Q: Which surface of Arabidopsis MED18, subunit 18 of the Mediator transcription complex, does this antibody Fv cover?

The target sequence is: MSMECVVQGIIETQHVEALEILLQGLCGVQRERLRVHELCLRSGPNLGVVSSEVRLLCDLDQPEPTWTVKHVGGAMRGAGADQISVLVRNMIESKVSKNALRMFYALGYKLDHELLKVGFAFHFQRTAHISVSVSSVNKMPKVHAIDEAVPVTPGMQIVDVTAPATSENYSEVAAAVSSFCEFLAPLVHLSKPSISTGVVPTAAAAAASLMSDGGGTTL

The starting binder is: VH: QVQLVQSGAEVKKPGASVKVSCKASGYTFKKYAMNWMRQAPGQGLEWMGYINPDTGYPKYADKFQGRVTFTLDTSISTAYMELSRLRSDDTAVYYCARDDFVSDYFDYWGQGTLVTVSS VL: DVVMTQSPLSLPVTLGQPASISCRSSQSLVYEDGNTNLHWYLQKPGQSPQLLIYKVSNRDSGVPDRFSGSGSGTDFTLKISRVEAEDVGVYYCMQSTHVPYTFGQGTKLEIK

The two are predicted to dock like this:
């Protein structure tokens, strides 16, 4: 079963350069530019009683945009989450064509929200494949109007740390992510993101949740 | 063919300890939590706690904290529950049951182990 | 601790007639992911419990469609559209949204 480990944090834009320098030192010189259009789709009532979430990601930093689908499943809880400091969840990721959005609409999915993420990413390869991204999150005033995107939280950026895992190694990957986050602790506090409550999140609600009492992104 | 097979019935005196085993087969032992419940004669079900076979970390219901210990032998896909300082009101059928780490419902149960505590 | 209250505690039913069992929780069972972790088990005479319904309304594999679950928040119902002889036993609701996990008192279903 494919899984991922996730932690998130918030950093003030004025401190991003210091974090970038730290990440360059930890990961070497393999900085990636990040410009991603993210579409969050949710199943409607016609697909059954249990809603599911699909994220379509379009990498805009390529000569021809490439598409990825991310099927986000349930997160570990109870015994699986006890004493584990990162979020562990089921996740399947695949490269797809630009027609994937049309296909999901035909299956009864609906656009829940969309974001434009702009920033950079680093990759760290040791016991686990750890990806760190630092990005501004931007919303569109009209559907798909990327050129009109505006920051959700001016002056703040989101730090995402993710690593792929399996049902067989998730505790090892979680420990690796936690250890990696200790290197970043002077500049950013990284913690388990909240699981959404079934209310459709806006980028503002997501940022407010991260700034509040252990807040989370709604599903 | 998922199966949970528990050890046989036990008769104990007050103050003693009991260790009940639960052997799992037909699935990957580390992928599911092991839960323990008990049911006193003629009474309902009571959750005692769980253990994660991947991390080894247990959680005990407050009522049993300090008297119960969950352990594992992953080489033989077996979970153990040990209850110490037994009292007559610990007389019950003890059950193991698995859950996946996401949904936390008990899809397979052991057959139960009667523990009788009497002087 | 979340208290789970079932009613009735004893349910004699004529074969072929419907049956309904209520379960009420002292707190909302909606988890932060939007799921409601309320489950139903049947313990037939002399057997260990078996799963019937998970997350309010989802039948476990092999459970006949005469069993259905419904409800939200704190109030839940298990219905049997036509009771058969094999349905005899004690029915338990259980919540796993909050630690400790807790069960209702049980409802004993008997054929009149």
């Amino acid at each position: 079963m494919s899984m991922e480990c996730v932690v998130q944090g918030i950093i003030e834009t004025q401190h991003v350069e210091a974090l970038e320098i730290l990440l360059q030192g930890l990961c070497g010189v393999q900085r990636e530019r990040l410009r991603v259009h993210e579409l969050c789709l949710r199943s409607g009532p016609n697909l059954g009683v249990v809603s599911s979430e699909v994220r379509l990601l379009c990498d805009l930093d390529q000569p021809e945009p490439t598409w990825t689908v991310k099927h986000v499943g349930g997160a570990m809880r109870g015994a699986g989450a006890d004493q584990i400091s990162v979020l562990v969840r089921n996740m399947i990721e695949s490269k797809v064509s630009k027609n994937a959005l049309r296909m999901f609409y035909a299956l009864g999915y609906k656009l829940d929200h969309e974001l434009l993420k702009v920033g950079f990413a680093f990759h760290f390869q040791r016991t686990a494949h750890i990806s760190v991204s630092v990005s501004s999150v931007n919303k569109m005033p009209k559907v798909h109007a990327i050129d009109e995107a505006v920051p959700v939280t001016p002056g703040m950026q989101i730090v995402d740390v993710t690593a792929p895992a399996t049902s067989e190694n998730y505790s090892e990957v979680a420990a690796a992510v936690s250890s990696f986050c200790e290197f970043l602790a002077p500049l950013v506090h990284l913690s388990k993101p909240s699981i959404s409550t079934g209310v459709v999140p806006t980028a503002a609600a997501a940022a407010a949740s991260l700034m509040s009492d252990g807040g989370g992104t709604t599903l | 063919q998922v199966q949970l097979v528990q050890s046989g019935a036990e008769v104990k005196k007050p103050g003693a300890s009991v260790k009940v085993s639960c052997k799992a087969s037909g699935y990957t032992f580390k992928k599911y939590a092991m839960n323990w419940m008990r049911q006193a004669p003629g009474q309902g079900l009571e959750w005692m706690g769980y253990i994660n076979p991947d991390t080894g970390y247990p959680k005990y219901a407050d009522k049993f904290q300090g008297r119960v210990t969950f352990t594992l032998d992953t080489s033989i896909s077996t979970a153990y529950m040990e209850l110490s300082r037994l009292r007559s009101d610990d007389t019950a059928v003890y059950y193991c049951a698995r859950d996946d780490f996401v949904s936390d419902y008990f899809d397979y149960w052991g057959q139960g182990t009667l523990v009788t505590v009497s002087s | 601790d979340v208290v789970m209250t079932q009613s009735p505690l004893s349910l004699p039913v004529t074969l072929g007639q419907p049956a309904s069992i209520s379960c009420r929780s002292s707190q909302s069972l909606v988890y932060e992911d939007g799921n409601t972790n309320l489950h139903w088990y049947l313990q037939k005479p002399g057997q260990s419990p078996q799963l019937l319904i998970y997350k309010v309304s989802n039948r476990d594999s092999g459970v006949p469609d005469r069993f259905s679950g419904s409800g939200s928040g704190t109030d839940f119902t298990l219905k049997i559209s036509r009771v058969e002889a094999e349905d005899v036993g004690v029915y338990y609701c259980m919540q796993s949204t909050h630690v400790p996990y807790t069960f209702g008192q049980g409802t004993k279903l008997e054929i009149k």

A: It covers a patch made mostly of loops, with a few helix and strand residues. Every structure and binding outcome here is a model's prediction, not a measurement. H: and L: mark the binder's heavy and light chains, unprefixed residues are the target's, and numbering runs sequentially along each chain.

Q: The first round is L:D33->W/L:T97->V. The aspartate grazes I195 and T197, and the threonine's backbone hydrogen-bonds to R77. With these swaps, would the complex be more or less stable?

A: Far less stable, the model predicts. It cannot place the binder reliably, so there are no new contacts to trust, and neither swap can be blamed alone.

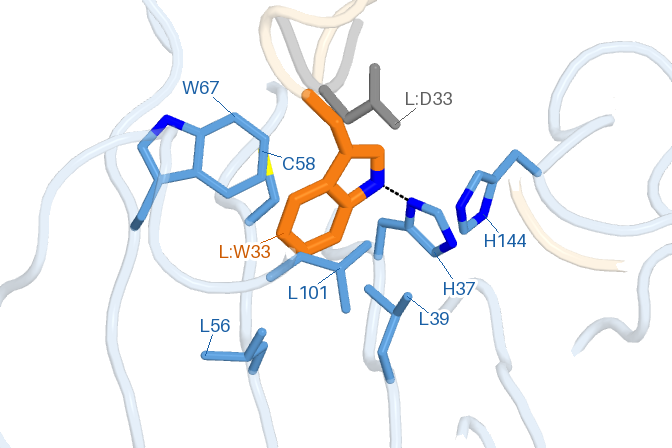
L:D33->W is shown with the old side chain gray, the new one orange, and target residues including H37, L39 and W67 blue. Only one of the repeated predictions is pictured each time, with dashes for its possible hydrogen bonds; the text counts only contacts that most of the models share.

Q: Does L:D33->W/L:T97->S, which keeps a hydroxyl on the residue bonded to R77, give better affinity than the start?

A: No, much poorer predicted affinity, again without a dependable pose. Serine is a mild replacement for threonine, so suspicion leans toward the tryptophan.

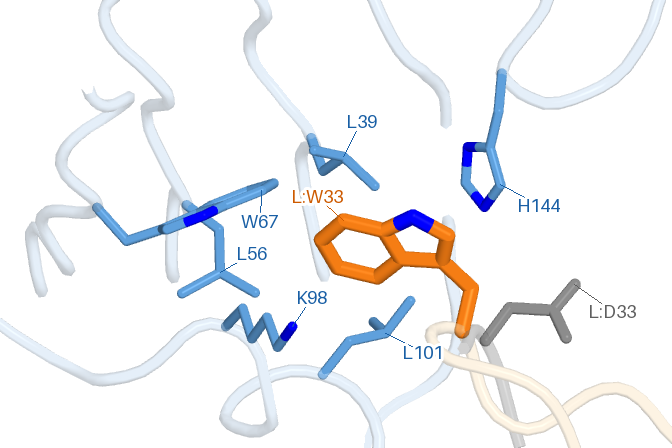
L:D33->W is shown with target residues including L39, W67 and K98.

Q: H:T55, in CDR-H2, only brushes I84 and S171. Does H:T55->V cost us anything in binding?

A: Yes, a great deal of predicted binding is lost, and the docking becomes uncertain. Such light contacts don't explain it. Valine has a methyl where threonine has a hydroxyl, so perhaps that hydroxyl helps shape the loop.

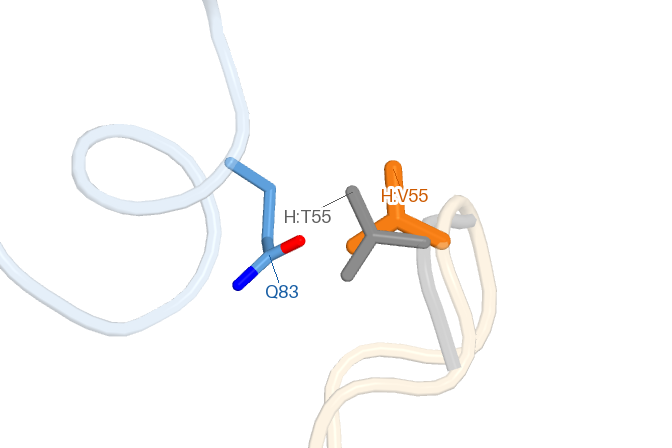
H:T55->V is shown with target residue Q83.

Q: Back at the light-chain positions beside I195, T197 and R77, does L:D33->W/L:T97->K leave affinity intact?

A: No, computed affinity drops steeply and no credible pose emerges, so the start remains the current lead. All three pairs replace a small acid in CDR-L1 with bulky tryptophan. That is the likely culprit, though it is never tested alone.

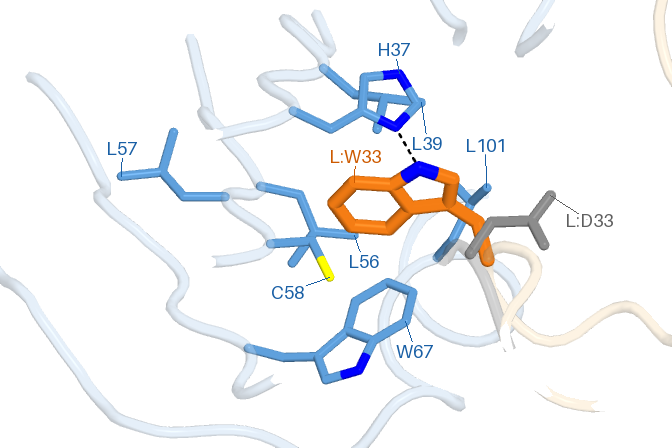
L:D33->W is shown with target residues including L56, C58 and W67.

Q: H:D54, in CDR-H2, rests against Y170 and hydrogen-bonds to S171. True or false: H:D54->Q would cost some binding.

A: False; it gains predicted binding and becomes the current lead. Glutamine keeps the S171 bond, adds hydrogen bonds to the backbone of S167, Y170 and S171, and touches E168, as H:K31 now does too. It is longer than aspartate and can donate hydrogen bonds, which probably suits this stretch of backbone. Removing a negative charge near E168 may also help.

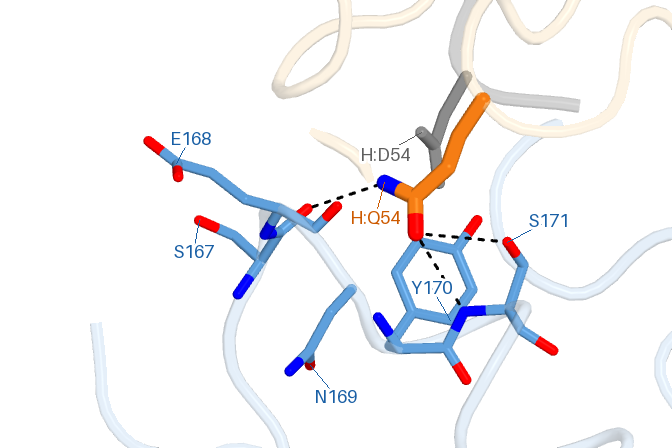
H:D54->Q is shown with target residues S167 through S171.

Q: L:S96, in CDR-L3, hydrogen-bonds to R77 through its backbone. With L:S96->E, would the complex be more or less stable?

A: About equally stable in the model, so the swap is not kept. The backbone bond persists, but glutamate forms no salt bridge with R77, which may be why its charge brings nothing. Elsewhere, L:D33 gains bonds to T197 while L:T97 loses its bond to R77.

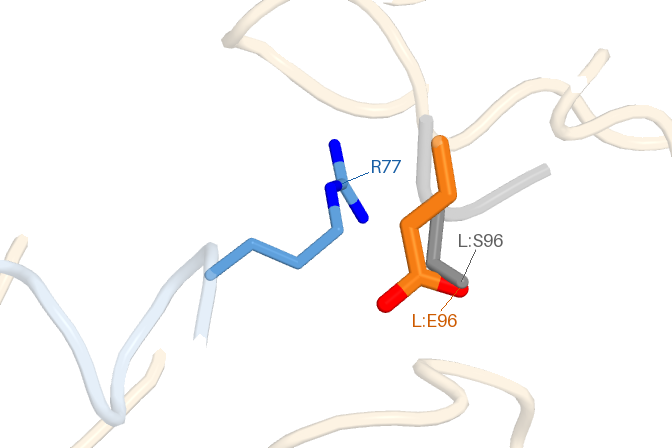
L:S96->E is shown with target residue R77.

Q: H:N52, in CDR-H2, lies against A79 and hydrogen-bonds to both the A79 backbone and Y170. Does H:N52->V give better affinity than the current lead has?

A: No, far poorer predicted affinity, with no trustworthy placement of the binder. Asparagine's amide links two separate segments of the target, and valine's side chain can make neither bond, which plausibly explains the loss.

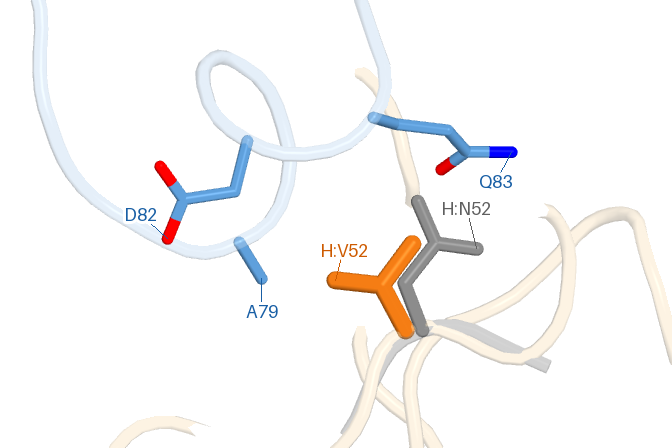
H:N52->V is shown with target residues A79, D82 and Q83.

Q: H:K31, in CDR-H1, leans on S167 and E168. Does H:K31->S cost us anything?

A: No, it is predicted to gain binding, and it joins H:Q54 in the current lead. Serine gives up the E168 contact but hydrogen-bonds to the side chain and backbone of S167, while H:Y50 gains a bond to the A79 backbone. A short polar group seems to fit here better than a long, flexible lysine.

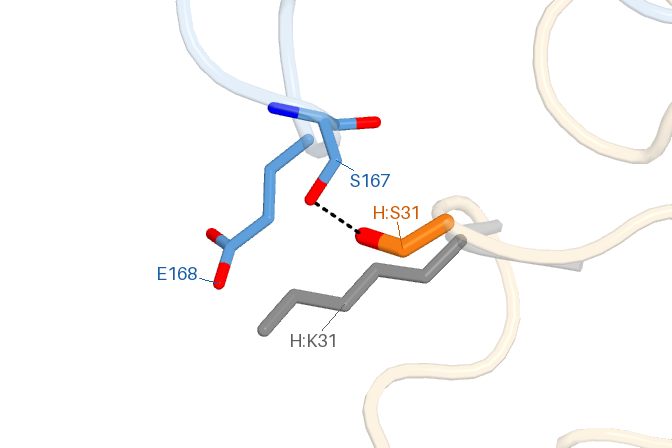
H:K31->S is shown with target residues S167 and E168.

Q: H:F101, in CDR-H3, nestles among M76, A79, G80 and Y170, and its backbone bonds to that of R77. Does H:F101->V leave affinity intact?

A: No, modelled affinity drops. Valine retains M76, G80 and the backbone bond but no longer reaches A79 or Y170, and H:Y50 loses its A79 bond. The large ring is probably needed to span this site.

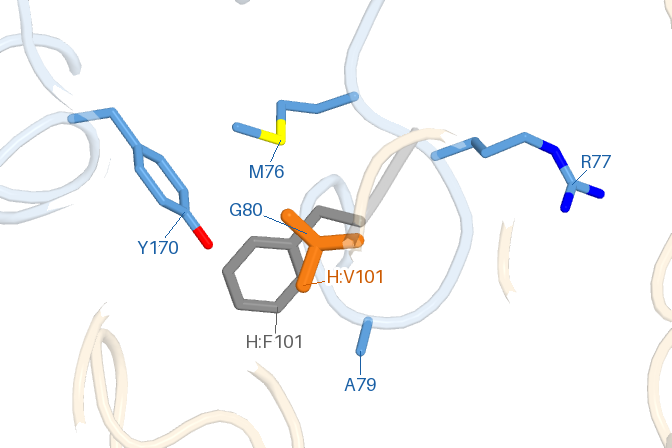
H:F101->V is shown with target residues M76, R77, A79, G80 and Y170.

Q: H:Y50, in CDR-H2, covers G78, A79 and D82, with hydrogen bonds to D82 and the A79 backbone. True or false: H:Y50->W would cost some binding.

A: False; predicted binding is retained, though without a gain, so tyrosine stays. Tryptophan covers the same residues without those bonds. Aromatic packing may be what matters most, or new light-chain contacts with I195 and S196 may compensate.

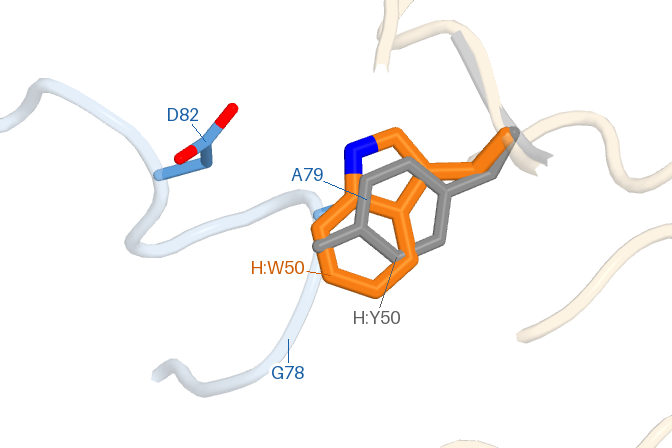
H:Y50->W is shown with target residues G78, A79 and D82.

Q: L:N37, in CDR-L1, scarcely reaches R77. If L:N37->F went in, would the complex be more or less stable?

A: More stable by prediction, and the swap is carried into the current lead. Phenylalanine packs against R77, while H:D104 stops packing there but keeps its salt bridge. Arginine's flat, charged end often pairs well with aromatic rings, a likely source of the gain.

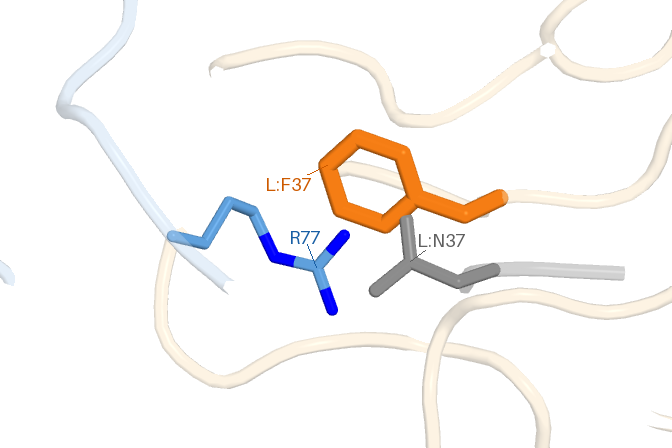
L:N37->F is shown with target residue R77.

Q: H:F101 still contacts M76, A79, G80 and Y170. Does H:F101->N give better affinity than the current lead has?

A: No, slightly poorer computed affinity. Like valine, asparagine keeps M76, G80 and the R77 backbone bond but loses A79 and Y170. It also hydrogen-bonds to the G80 backbone, which may partly offset the missing ring.

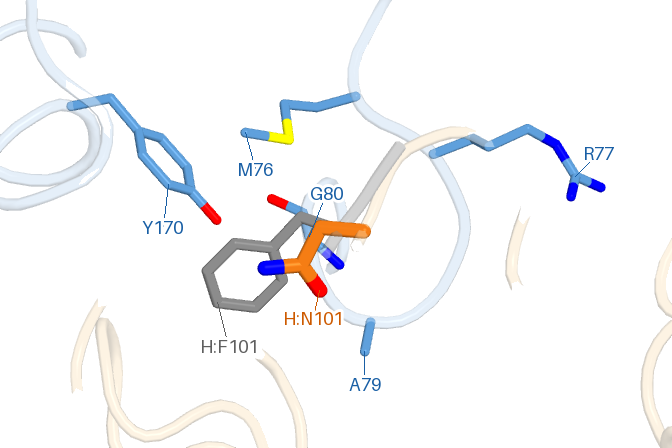
H:F101->N is shown with target residues M76, R77, A79, G80 and Y170.

Q: H:S31 hydrogen-bonds to the side chain and backbone of S167. Does H:S31->Y cost us anything?

A: Yes, binding is lost in the prediction. Tyrosine still touches S167 but bonds to E168 instead. H:K30 gains a salt bridge with E168, while H:T28 loses its hold on that residue and H:Y50 loses its A79 bond. As with lysine, a large side chain seems unable to reproduce serine's close bonding to S167.

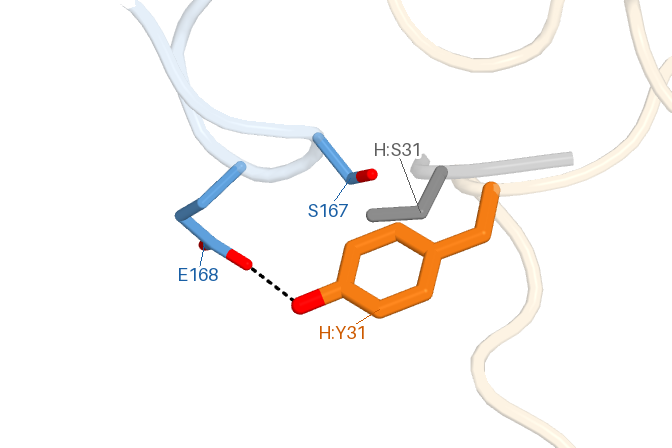
H:S31->Y is shown with target residues S167 and E168.

Q: L:N35, in CDR-L1, sits against V50. Does L:N35->Y leave affinity intact?

A: Yes, predicted affinity is intact but no better, so the current lead stands. Tyrosine likewise touches V50, and H:Q54 adds bonds to the backbone of E168 and N169. The ring finds no new partner, suggesting a tolerant position.

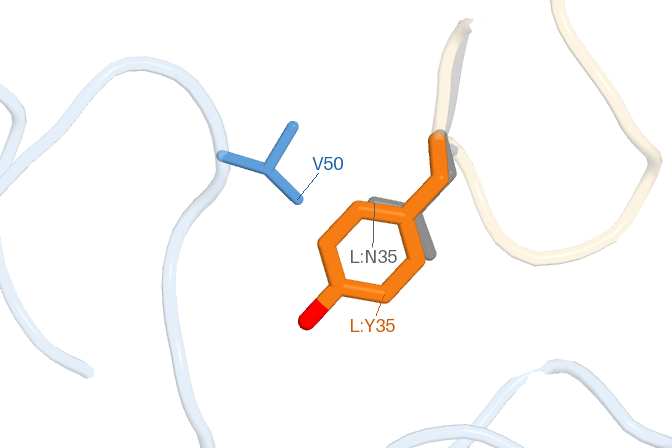
L:N35->Y is shown with target residue V50.

Q: Which variant ranks highest overall?

A: The one carrying H:K31->S/H:D54->Q/L:N37->F. It is predicted to bind far better than the start, and its interface is modelled with confidence.

Its sequence is: VH: QVQLVQSGAEVKKPGASVKVSCKASGYTFKSYAMNWMRQAPGQGLEWMGYINPQTGYPKYADKFQGRVTFTLDTSISTAYMELSRLRSDDTAVYYCARDDFVSDYFDYWGQGTLVTVSS VL: DVVMTQSPLSLPVTLGQPASISCRSSQSLVYEDGNTFLHWYLQKPGQSPQLLIYKVSNRDSGVPDRFSGSGSGTDFTLKISRVEAEDVGVYYCMQSTHVPYTFGQGTKLEIK

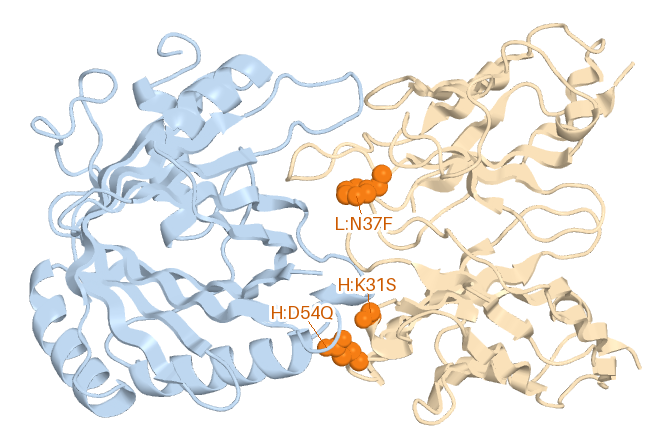
The whole final complex is shown with the target pale blue, the binder pale orange, and side chains that differ from the start as orange spheres.

Q: So what does this target want from a binder?

A: The predictions favor surrounding R77 with the aromatic rings of L:Y31 and L:F37 and a salt bridge from H:D104. Along S167 to S171 they favor neutral hydrogen-bonding side chains of suitable length: short serine at H:31 and longer glutamine at H:54. Between A79 and Y170, they favor keeping both the amide of H:N52 and the ring of H:F101. H:50 accepts tyrosine or tryptophan, and L:35 and L:96 tolerate the swaps tried.

They argue against large residues at H:31, smaller ones at H:101, valine at H:52 or H:55, and tryptophan at L:33 combined with changes at L:97. As H:T55 suggests, a residue that hardly contacts the target is not necessarily free to change.